Student: The target is an archaeal protein of the gamma carbonic anhydrase family, and the binder is a nanobody of 113 residues.

Target sequence: MPVYSFRGKTPQLDPSVFVAPNATIIGNVKVARDASIWFGAVIRGDLELIEIGERTNIQDNVTIHADPGNPCRIGDDVVVGHNSVLHGCTIGSNTVIGMGSVILNGALMGSGSIVGAGSVITEGIEFPPNSLIVGVPAQLKKTFPPETVEAVKAGVETYKKLAQEYLKLLSGKQL

Starting nanobody: EVQLVESGGGVVQPGGSLRLSCVASRIDSYYRAFAWYRQTPGNQRDWLATIFRSGTLLYADSVKGRFTVSRDNAKNTVYLQMNSLRPEDTALYYCRDAYGSYWGQGTLVTVSS

Co-folded model of the target and the binder:
């Protein structure tokens, strides 16, 4: 199991969660039902709490860490794209974090938002719900009607189904 | 789970004012940020304003200068003060939390002579 205790804290994973064999999860980490942690992801809750909501997918090679006083709190139905770094930030539900994004301590992303690939979100910045956020440093480009996030829900469901296939594949059956 | 209840809607003359309230229950103090929207029949909900956890305010251009958001943390309540109301402000008004997916049921504002 790629799951490690640190300083008396053991990751709390719902039984439904898929964790890839080469992912690493350490310490004060909570992962809710139907979430998935993909290949090469590192989630290190050694200094502060990391929470991951229901049905959220943490894609390949994502790094999640947090400093004291800045818990990393990721909502439900979030897509965290490949190679992103989430560091002590809050991500509202139904948000897409584009691959290769960097999100720093204290940043607050409103629900239903889309962060463009490769964006850098600086410390303590706040974005409202349903925001398109792009750039280095990232800026609010526009807001959406709340109804436009249905594609995020479809992508989340795709990853949930895929994670269930990987759970079955890896439950001790070699093919 | 978070629950949101709007109130204060009603019928008002053009040029009039109304104050809407949104009471939030079971919200974690860490996440006290809210937004106001409005909706006319057959249309998507339009964003009006956001109050961030820091207390910073952001307004849509269409209401800037006429609408003001405020918050009373002791009462878990957010307000929308609407001044200089116009017939086109007639809509169902919603509040929501900023980080989850929780919405109130809405309160109706009708601006007519």
């Amino acid at each position: 199991m790629p799951v490690y205790s640190f300083r008396g804290k053991t990751p709390q994973l719902d039984p439904s969660v898929f964790v890839a064999p080469n992912a690493t999860i350490i310490g004060n980490v909570k992962v809710a039902r139907d979430a998935s942690i993909w290949f090469g992801a590192v989630i290190r809750g050694d200094l502060e709490l990391i929470e991951i909501g229901e049905r959220t997918n943490i894609q390949d090679n994502v790094t999640i860490h947090a400093d004291p006083g800045n818990p990393c709190r990721i909502g439900d139905d979030v897509v965290v794209g490949h190679n992103s770094v989430l560091h002590g930030c809050t991500i509202g539900s139904n948000t897409v974090i584009g691959m290769g994004s960097v999100i720093l301590n204290g940043a607050l992303m409103g629900s239903g938002s889309i962060v463009g690939a490769g964006s850098v979100i600086t410390e303590g910045i706040e974005f409202p719900p349903n925001s398109l956020i792009v750039g280095v440093p990232a800026q609010l480009k526009k807001t959406f009607p709340p109804e436009t996030v249905e594609a995020v829900k479809a992508g989340v469901e795709t990853y949930k189904k895929l994670a269930q296939e990987y759970l079955k594949l890896l439950s001790g059956k070699q093919l | 789970e978070v629950q949101l209840v709007e109130s204060g809607g009603g019928v008002v003359q053009p040029g009039g004012s109304l104050r809407l309230s949104c009471v939030a229950s079971r919200i974690d103090s860490y996440y006290r940020a809210f937004a106001w929207y409005r909706q006319t029949p057959g249309n998507q909900r339009d964003w009006l304003a956001t109050i961030f956890r820091s207390g910073t305010l952001l307004y849509a251009d269409s209401v800037k200068g006429r609408f003001t958001v405020s918050r009373d943390n002791a009462k878990n309540t957010v307000y929308l003060q609407m001044n200089s109301l116009r017939p086109e402000d007639t809509a169902l008004y919603y509040c929501r939390d900023a980080y989850g997916s929780y919405w109130g049921q809405g309160t109706l504002v009708t601006v007519s002579s």

Where is the binding site?

Tutor: Mostly on target loops, around T90 to N94, L108 to S111, E126 to N130 and P145 to E147. All three nanobody CDRs and some framework residues make contact. The structures here are computed, so every effect on binding is a prediction rather than a measurement. Numbering runs sequentially along each chain, without an antibody scheme.

Student: Call the best design so far the parent sequence. Does the swap Y99W undermine what it already does well?

Tutor: Yes, it severely undermines predicted binding. In CDR3, Y99 lies against target T90, L108, M109 and G110, and its backbone hydrogen-bonds to that of target S93. Tryptophan keeps all but the T90 contact, so its larger ring may fit poorly.

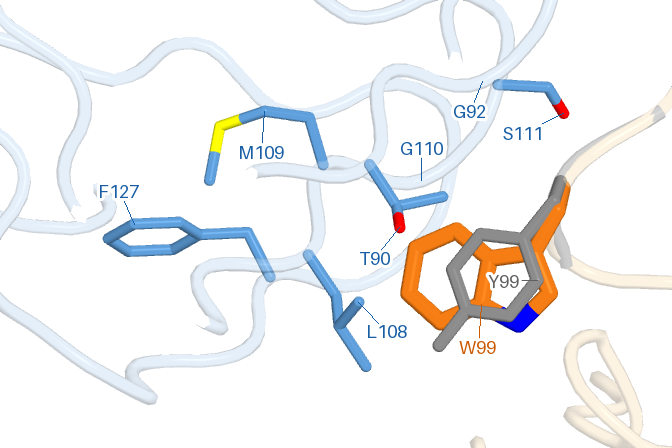
Y99W near target T90, L108, M109 and G110, with the old side chain gray, the new one orange and target residues blue. Only one of the repeated predictions is pictured each time, with dashes for its possible hydrogen bonds; the discussion ignores those that don't recur across predictions.

Student: Would you expect Y99N to loosen the binder's hold?

Tutor: Yes, the modeled hold loosens greatly. This candidate cannot be placed reliably on the target, so its contacts are unknown. Small, polar asparagine probably cannot replace the tyrosine ring's packing surface.

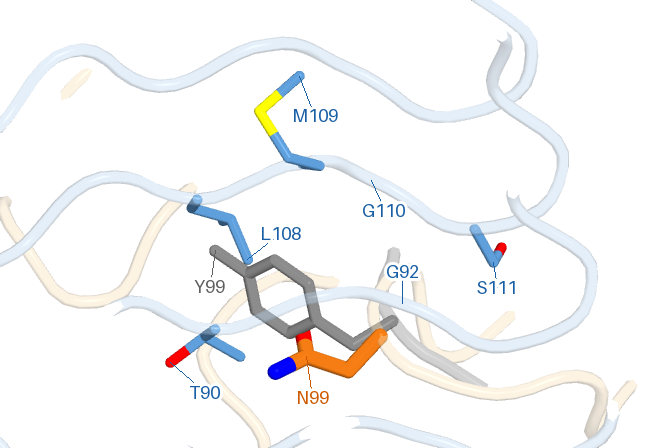
Y99N near target T90, G92 and L108.

Student: Does pairing Y99N with G100I weaken the interaction?

Tutor: Yes, the predicted interaction is far weaker, again without a trustworthy pose. In the parent sequence, binder G100 bonds through its backbone to target S111. Isoleucine there fails to rescue Y99N, though its own effect is unclear.

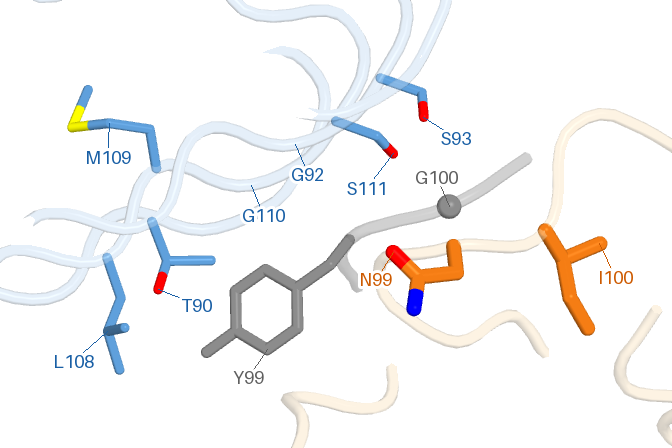
Y99N and G100I laid onto the parent sequence's pose, near target T90, S93 and S111.

Student: Is it correct to say that the S101D candidate outperforms the parent sequence?

Tutor: Yes, it is predicted to bind better, and S101D is carried forward. This CDR3 serine only grazes target S93 and N94, whereas aspartate hydrogen-bonds to N94 and rests against S111. Binder Y99 also gains contact with target G92. The carboxylate, a good hydrogen-bond acceptor, seems to outweigh the bonds lost by binder Y37 and G100.

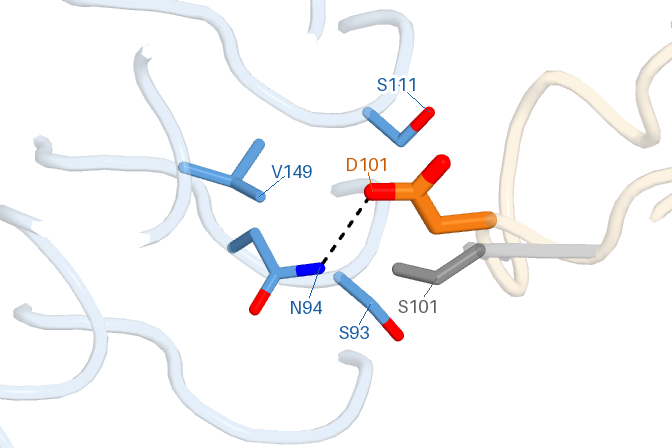
S101D beside target S93, N94 and S111.

Student: Is Y31R harmful or helpful to the complex?

Tutor: Neither; it is roughly neutral in the model, so the parent sequence stays. In CDR1, Y31 leans on target R73 and T90, while arginine finds no lasting partner. Binder D28 also loses its salt bridge to target R73, suggesting that these contacts are dispensable.

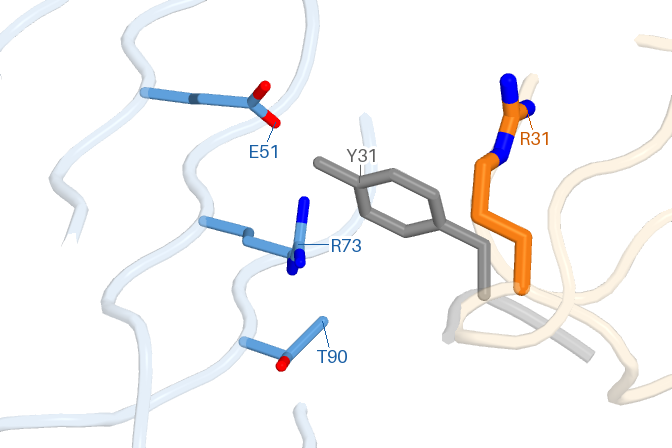
Y31R near target E51, R73 and T90.

Student: Do F52N and R53W together undermine the parent sequence?

Tutor: Yes, computed binding falls sharply. In CDR2, F52 covers target E126, F127 and P128, but asparagine offers only a hydrogen bond to E126. Binder W53 keeps arginine's contact with target L108 and adds E126. Losing the phenyl ring is a plausible cause, although neither swap is isolated.

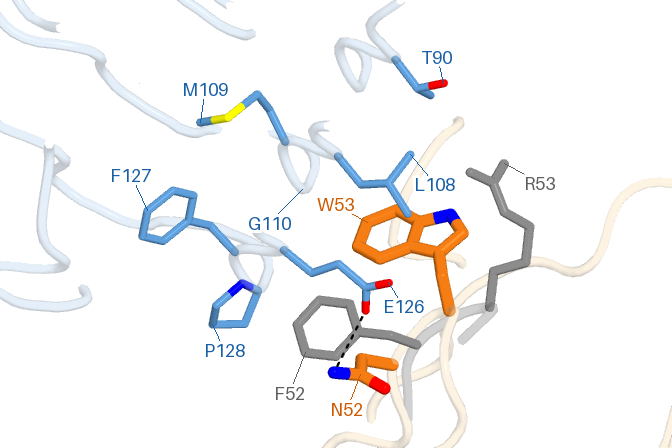
F52N and R53W beside target L108, E126, F127 and P128.

Student: Would you expect T56I to loosen the hold?

Tutor: Yes, it is expected to loosen. T56 in CDR2 just brushes target E126, and isoleucine makes no stable contact. The contacts explain little, though a polar side chain may suit this edge better.

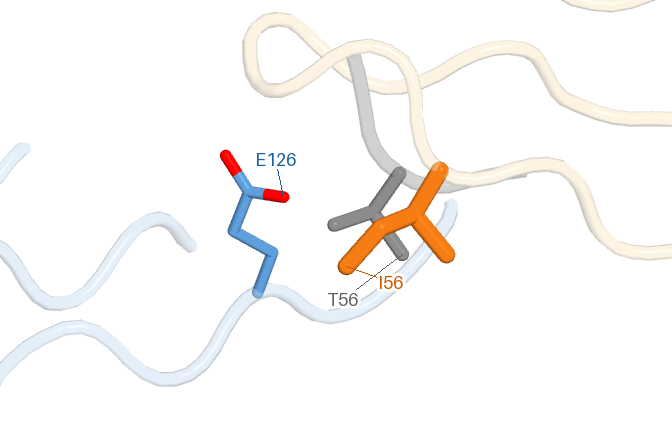
T56I near target E126.

Student: Does Y31R combined with G100F weaken the interaction?

Tutor: Yes, the modeled interaction weakens greatly. R31 again gives up target R73 and T90, while F100 trades glycine's faint contact with target S93 for packing on G75. Since Y31R alone is neutral, suspicion falls on phenylalanine, which may be too bulky for this part of CDR3.

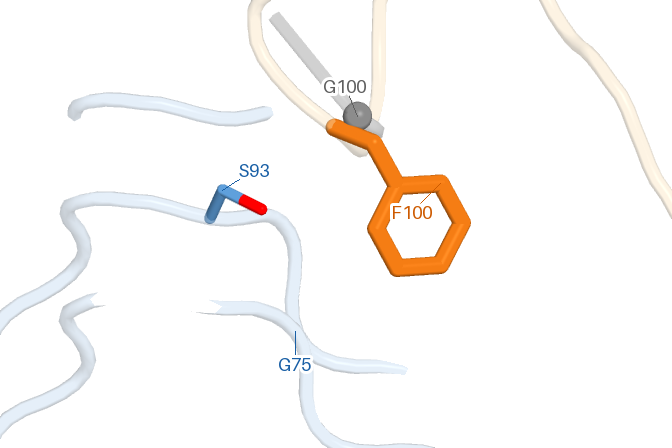
G100F beside target G75 and S93.

Student: Does the D97Y candidate outperform the parent sequence?

Tutor: No, predicted performance is on par, and the swap is left behind. Either residue at this CDR3 position only skims target S111. Elsewhere, new hydrogen bonds from binder Y31, Y37 and R53 may offset packing lost by Y30 and Y99.

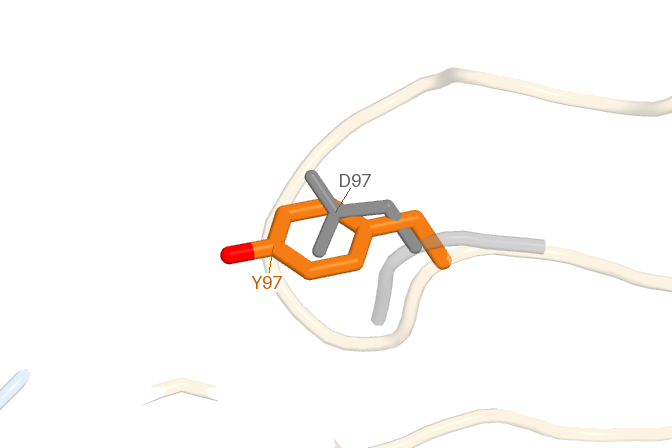
D97Y, with no target residue close enough to draw.

Student: Is F52M with S54R harmful or helpful?

Tutor: Neither; the computed effect is about neutral, and the parent sequence stands. Methionine preserves the packing on target E126, F127 and P128. Nearby in CDR2, S54 hydrogen-bonds to target E126, whereas arginine forms a salt bridge with it and reaches the target backbone at G106 and G124. Those extra contacts bring the pair no clear advantage.

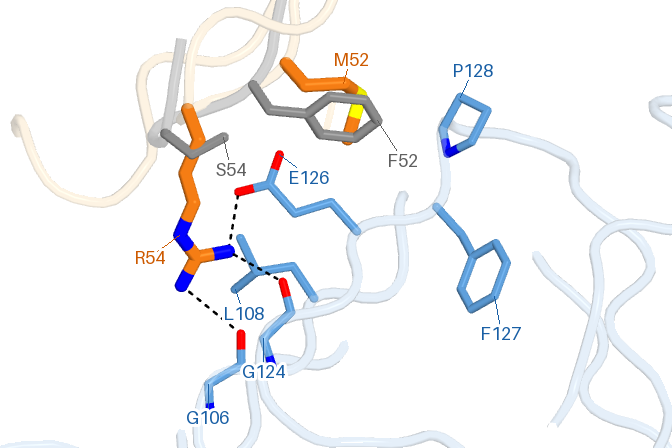
F52M and S54R near target G106, G124, E126 and P128.

Student: Does D101I undermine the parent sequence?

Tutor: Yes, predicted binding suffers badly. Isoleucine touches target S93 and N94, but its side chain cannot make aspartate's hydrogen bond to N94. Binder R96 also loses target P129, and binder D28 its salt bridge. A branched hydrocarbon seems ill suited to this polar patch.

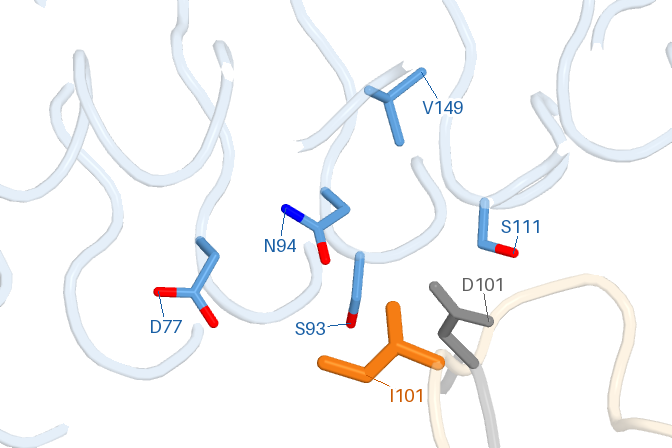
D101I near target S93, N94 and S111.

Student: Would you expect L58M to loosen the hold?

Tutor: No, the modeled hold tightens, and L58M joins the parent sequence. Both side chains at this CDR2 position sit against target P128, so the contacts do not explain the gain. Flexible methionine may settle more snugly on the proline ring.

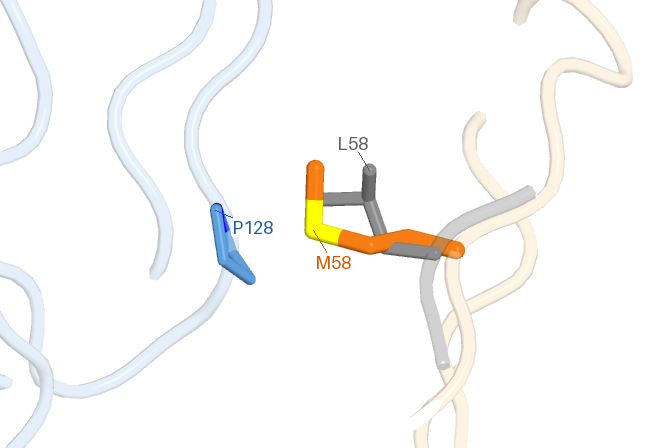
L58M beside target P128.

Student: Does D101Y weaken the interaction?

Tutor: Yes, it is predicted to weaken it. Tyrosine hardly reaches target N94, giving up aspartate's hydrogen bond there and its packing on S111. As with D101I, binder Y37 and G100 regain hydrogen bonds, which apparently cannot compensate.

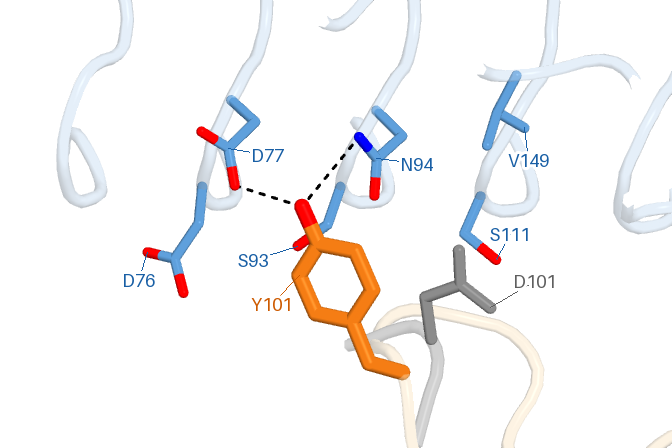
D101Y near target D76, N94 and S111.

Student: Is it correct that a candidate with Y31R and R32I outperforms the parent sequence?

Tutor: Yes, it does in the predictions, and both swaps are kept. R31 gives up tyrosine's contacts with target E51, R73 and T90. Its CDR1 neighbor R32 has no consistent partner, but isoleucine nestles against target T90 and L108. Y31R alone is neutral in an earlier parent sequence, so this nonpolar packing is the likelier cause, though R32I is not tried alone.

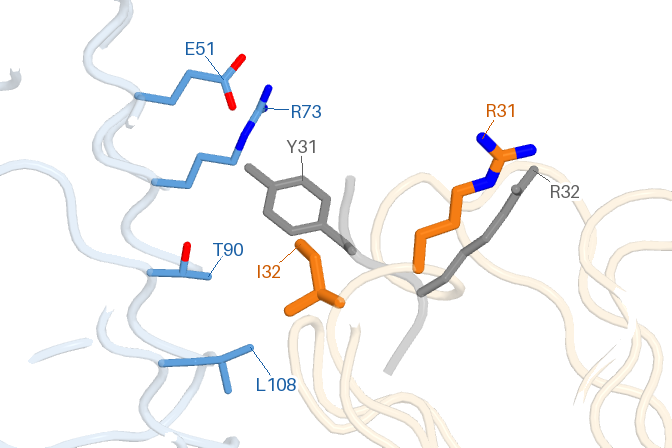
Y31R and R32I near target R73, T90 and L108.

Student: Is Y30D with G100S harmful or helpful?

Tutor: Very harmful to the modeled complex. Position 30 in CDR1 has no stable contact before or after, while the backbone bond from binder position 100 shifts from target S93 to S111. Binder I32 loses target T90 and L108, and binder F52 loses L108 too, suggesting that the pair disturbs how the loops sit.

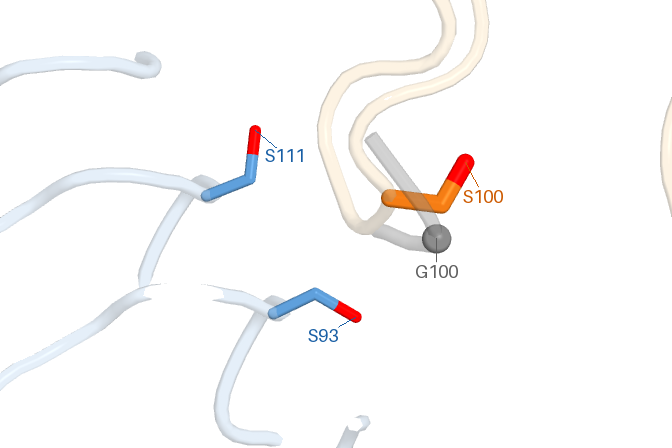
G100S beside target S93 and S111.

Student: Does A98Q undermine the parent sequence?

Tutor: Yes, expected binding declines. Glutamine keeps this CDR3 alanine's backbone bonds to target S111 and its contact with P129. However, binder R53 loses its bond to target T90, and binder Y99 trades target G92 for I74. The longer side chain may nudge the interface out of place.

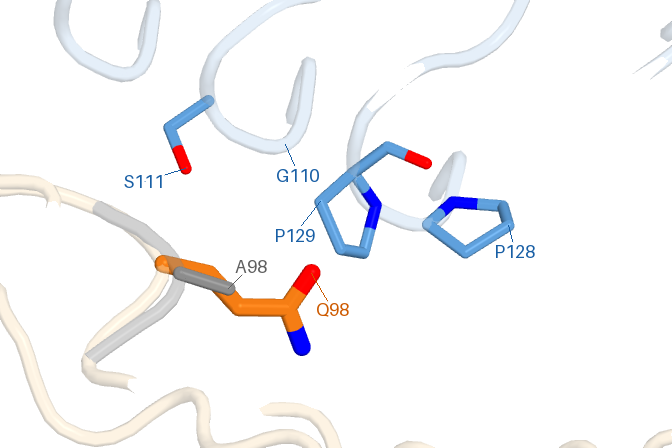
A98Q near target G110, S111 and P129.

Student: Would you expect Y30D alone to loosen the hold?

Tutor: Yes, the predicted hold loosens, though less than with G100S added. Neither residue steadily touches the target, yet binder R53 loses its bond to target T90, and binder Y99 loses target G75. The effect is probably indirect, perhaps through CDR1's shape or charge.

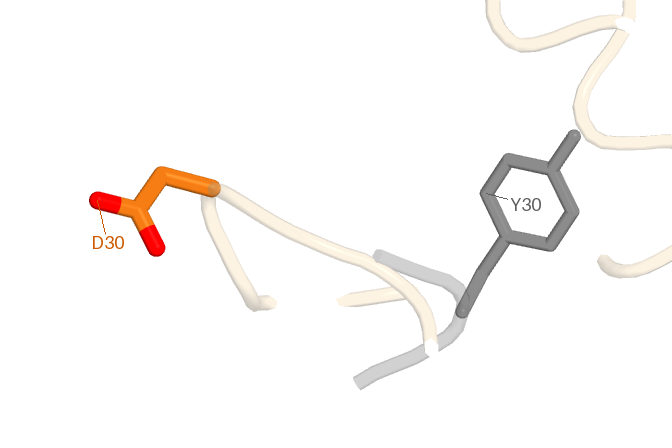
Y30D, with the old binder laid onto the new pose and no target residue close enough to draw.

Student: Do T56N and G100S together weaken the interaction?

Tutor: No, the computed interaction is essentially unaffected, and neither swap is kept. Asparagine turns threonine's glancing contact with target E126 into a hydrogen bond, and S100 retains glycine's backbone bond to target S93. Gains at binder I32 and D101 may balance losses at F52, R53 and Y99.

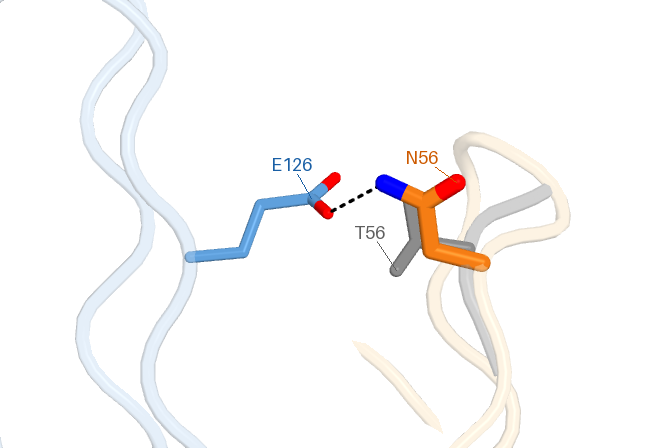
T56N beside target E126.

Student: Which design is best overall?

Tutor: The one carrying Y31R, R32I, L58M and S101D. It is predicted to bind far better than the starting nanobody, and its interface is modeled with confidence.

Final sequence: EVQLVESGGGVVQPGGSLRLSCVASRIDSYRIAFAWYRQTPGNQRDWLATIFRSGTLMYADSVKGRFTVSRDNAKNTVYLQMNSLRPEDTALYYCRDAYGDYWGQGTLVTVSS

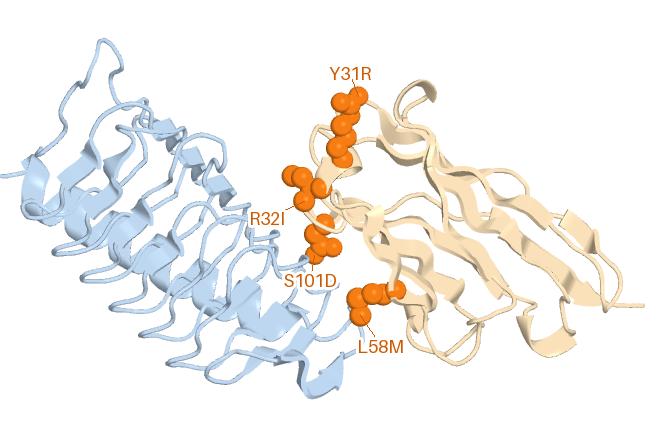
The whole final complex, with the target pale blue, the binder pale orange and side chains that differ from the start as orange spheres.

Student: What does this target want from a binder?

Tutor: The predictions favor a CDR3 whose backbone pairs with target S111 and S93 through binder A98 and Y99, with binder R96 bonding to target S111 and N130. They prefer compact alanine at 98, tyrosine at 99, a small residue at 100, most safely glycine, and aspartate at 101 to bond with target N94.

Around that core they favor nonpolar packing: binder I32 on target T90 and L108, binder F52 across target E126 to P128, and binder M58 on target P128. Methionine at 52 is tolerated alongside S54R. Binder R53 and S54 add hydrogen bonds, while framework Y37, Q44, R45 and W103 cover target P145 to E147.

In the binder, the predictions argue against tryptophan or asparagine at 99, bulk at 98 or 100, isoleucine or tyrosine at 101, and F52N paired with R53W. They also disfavor Y30D and T56I, so even positions with little direct contact need care.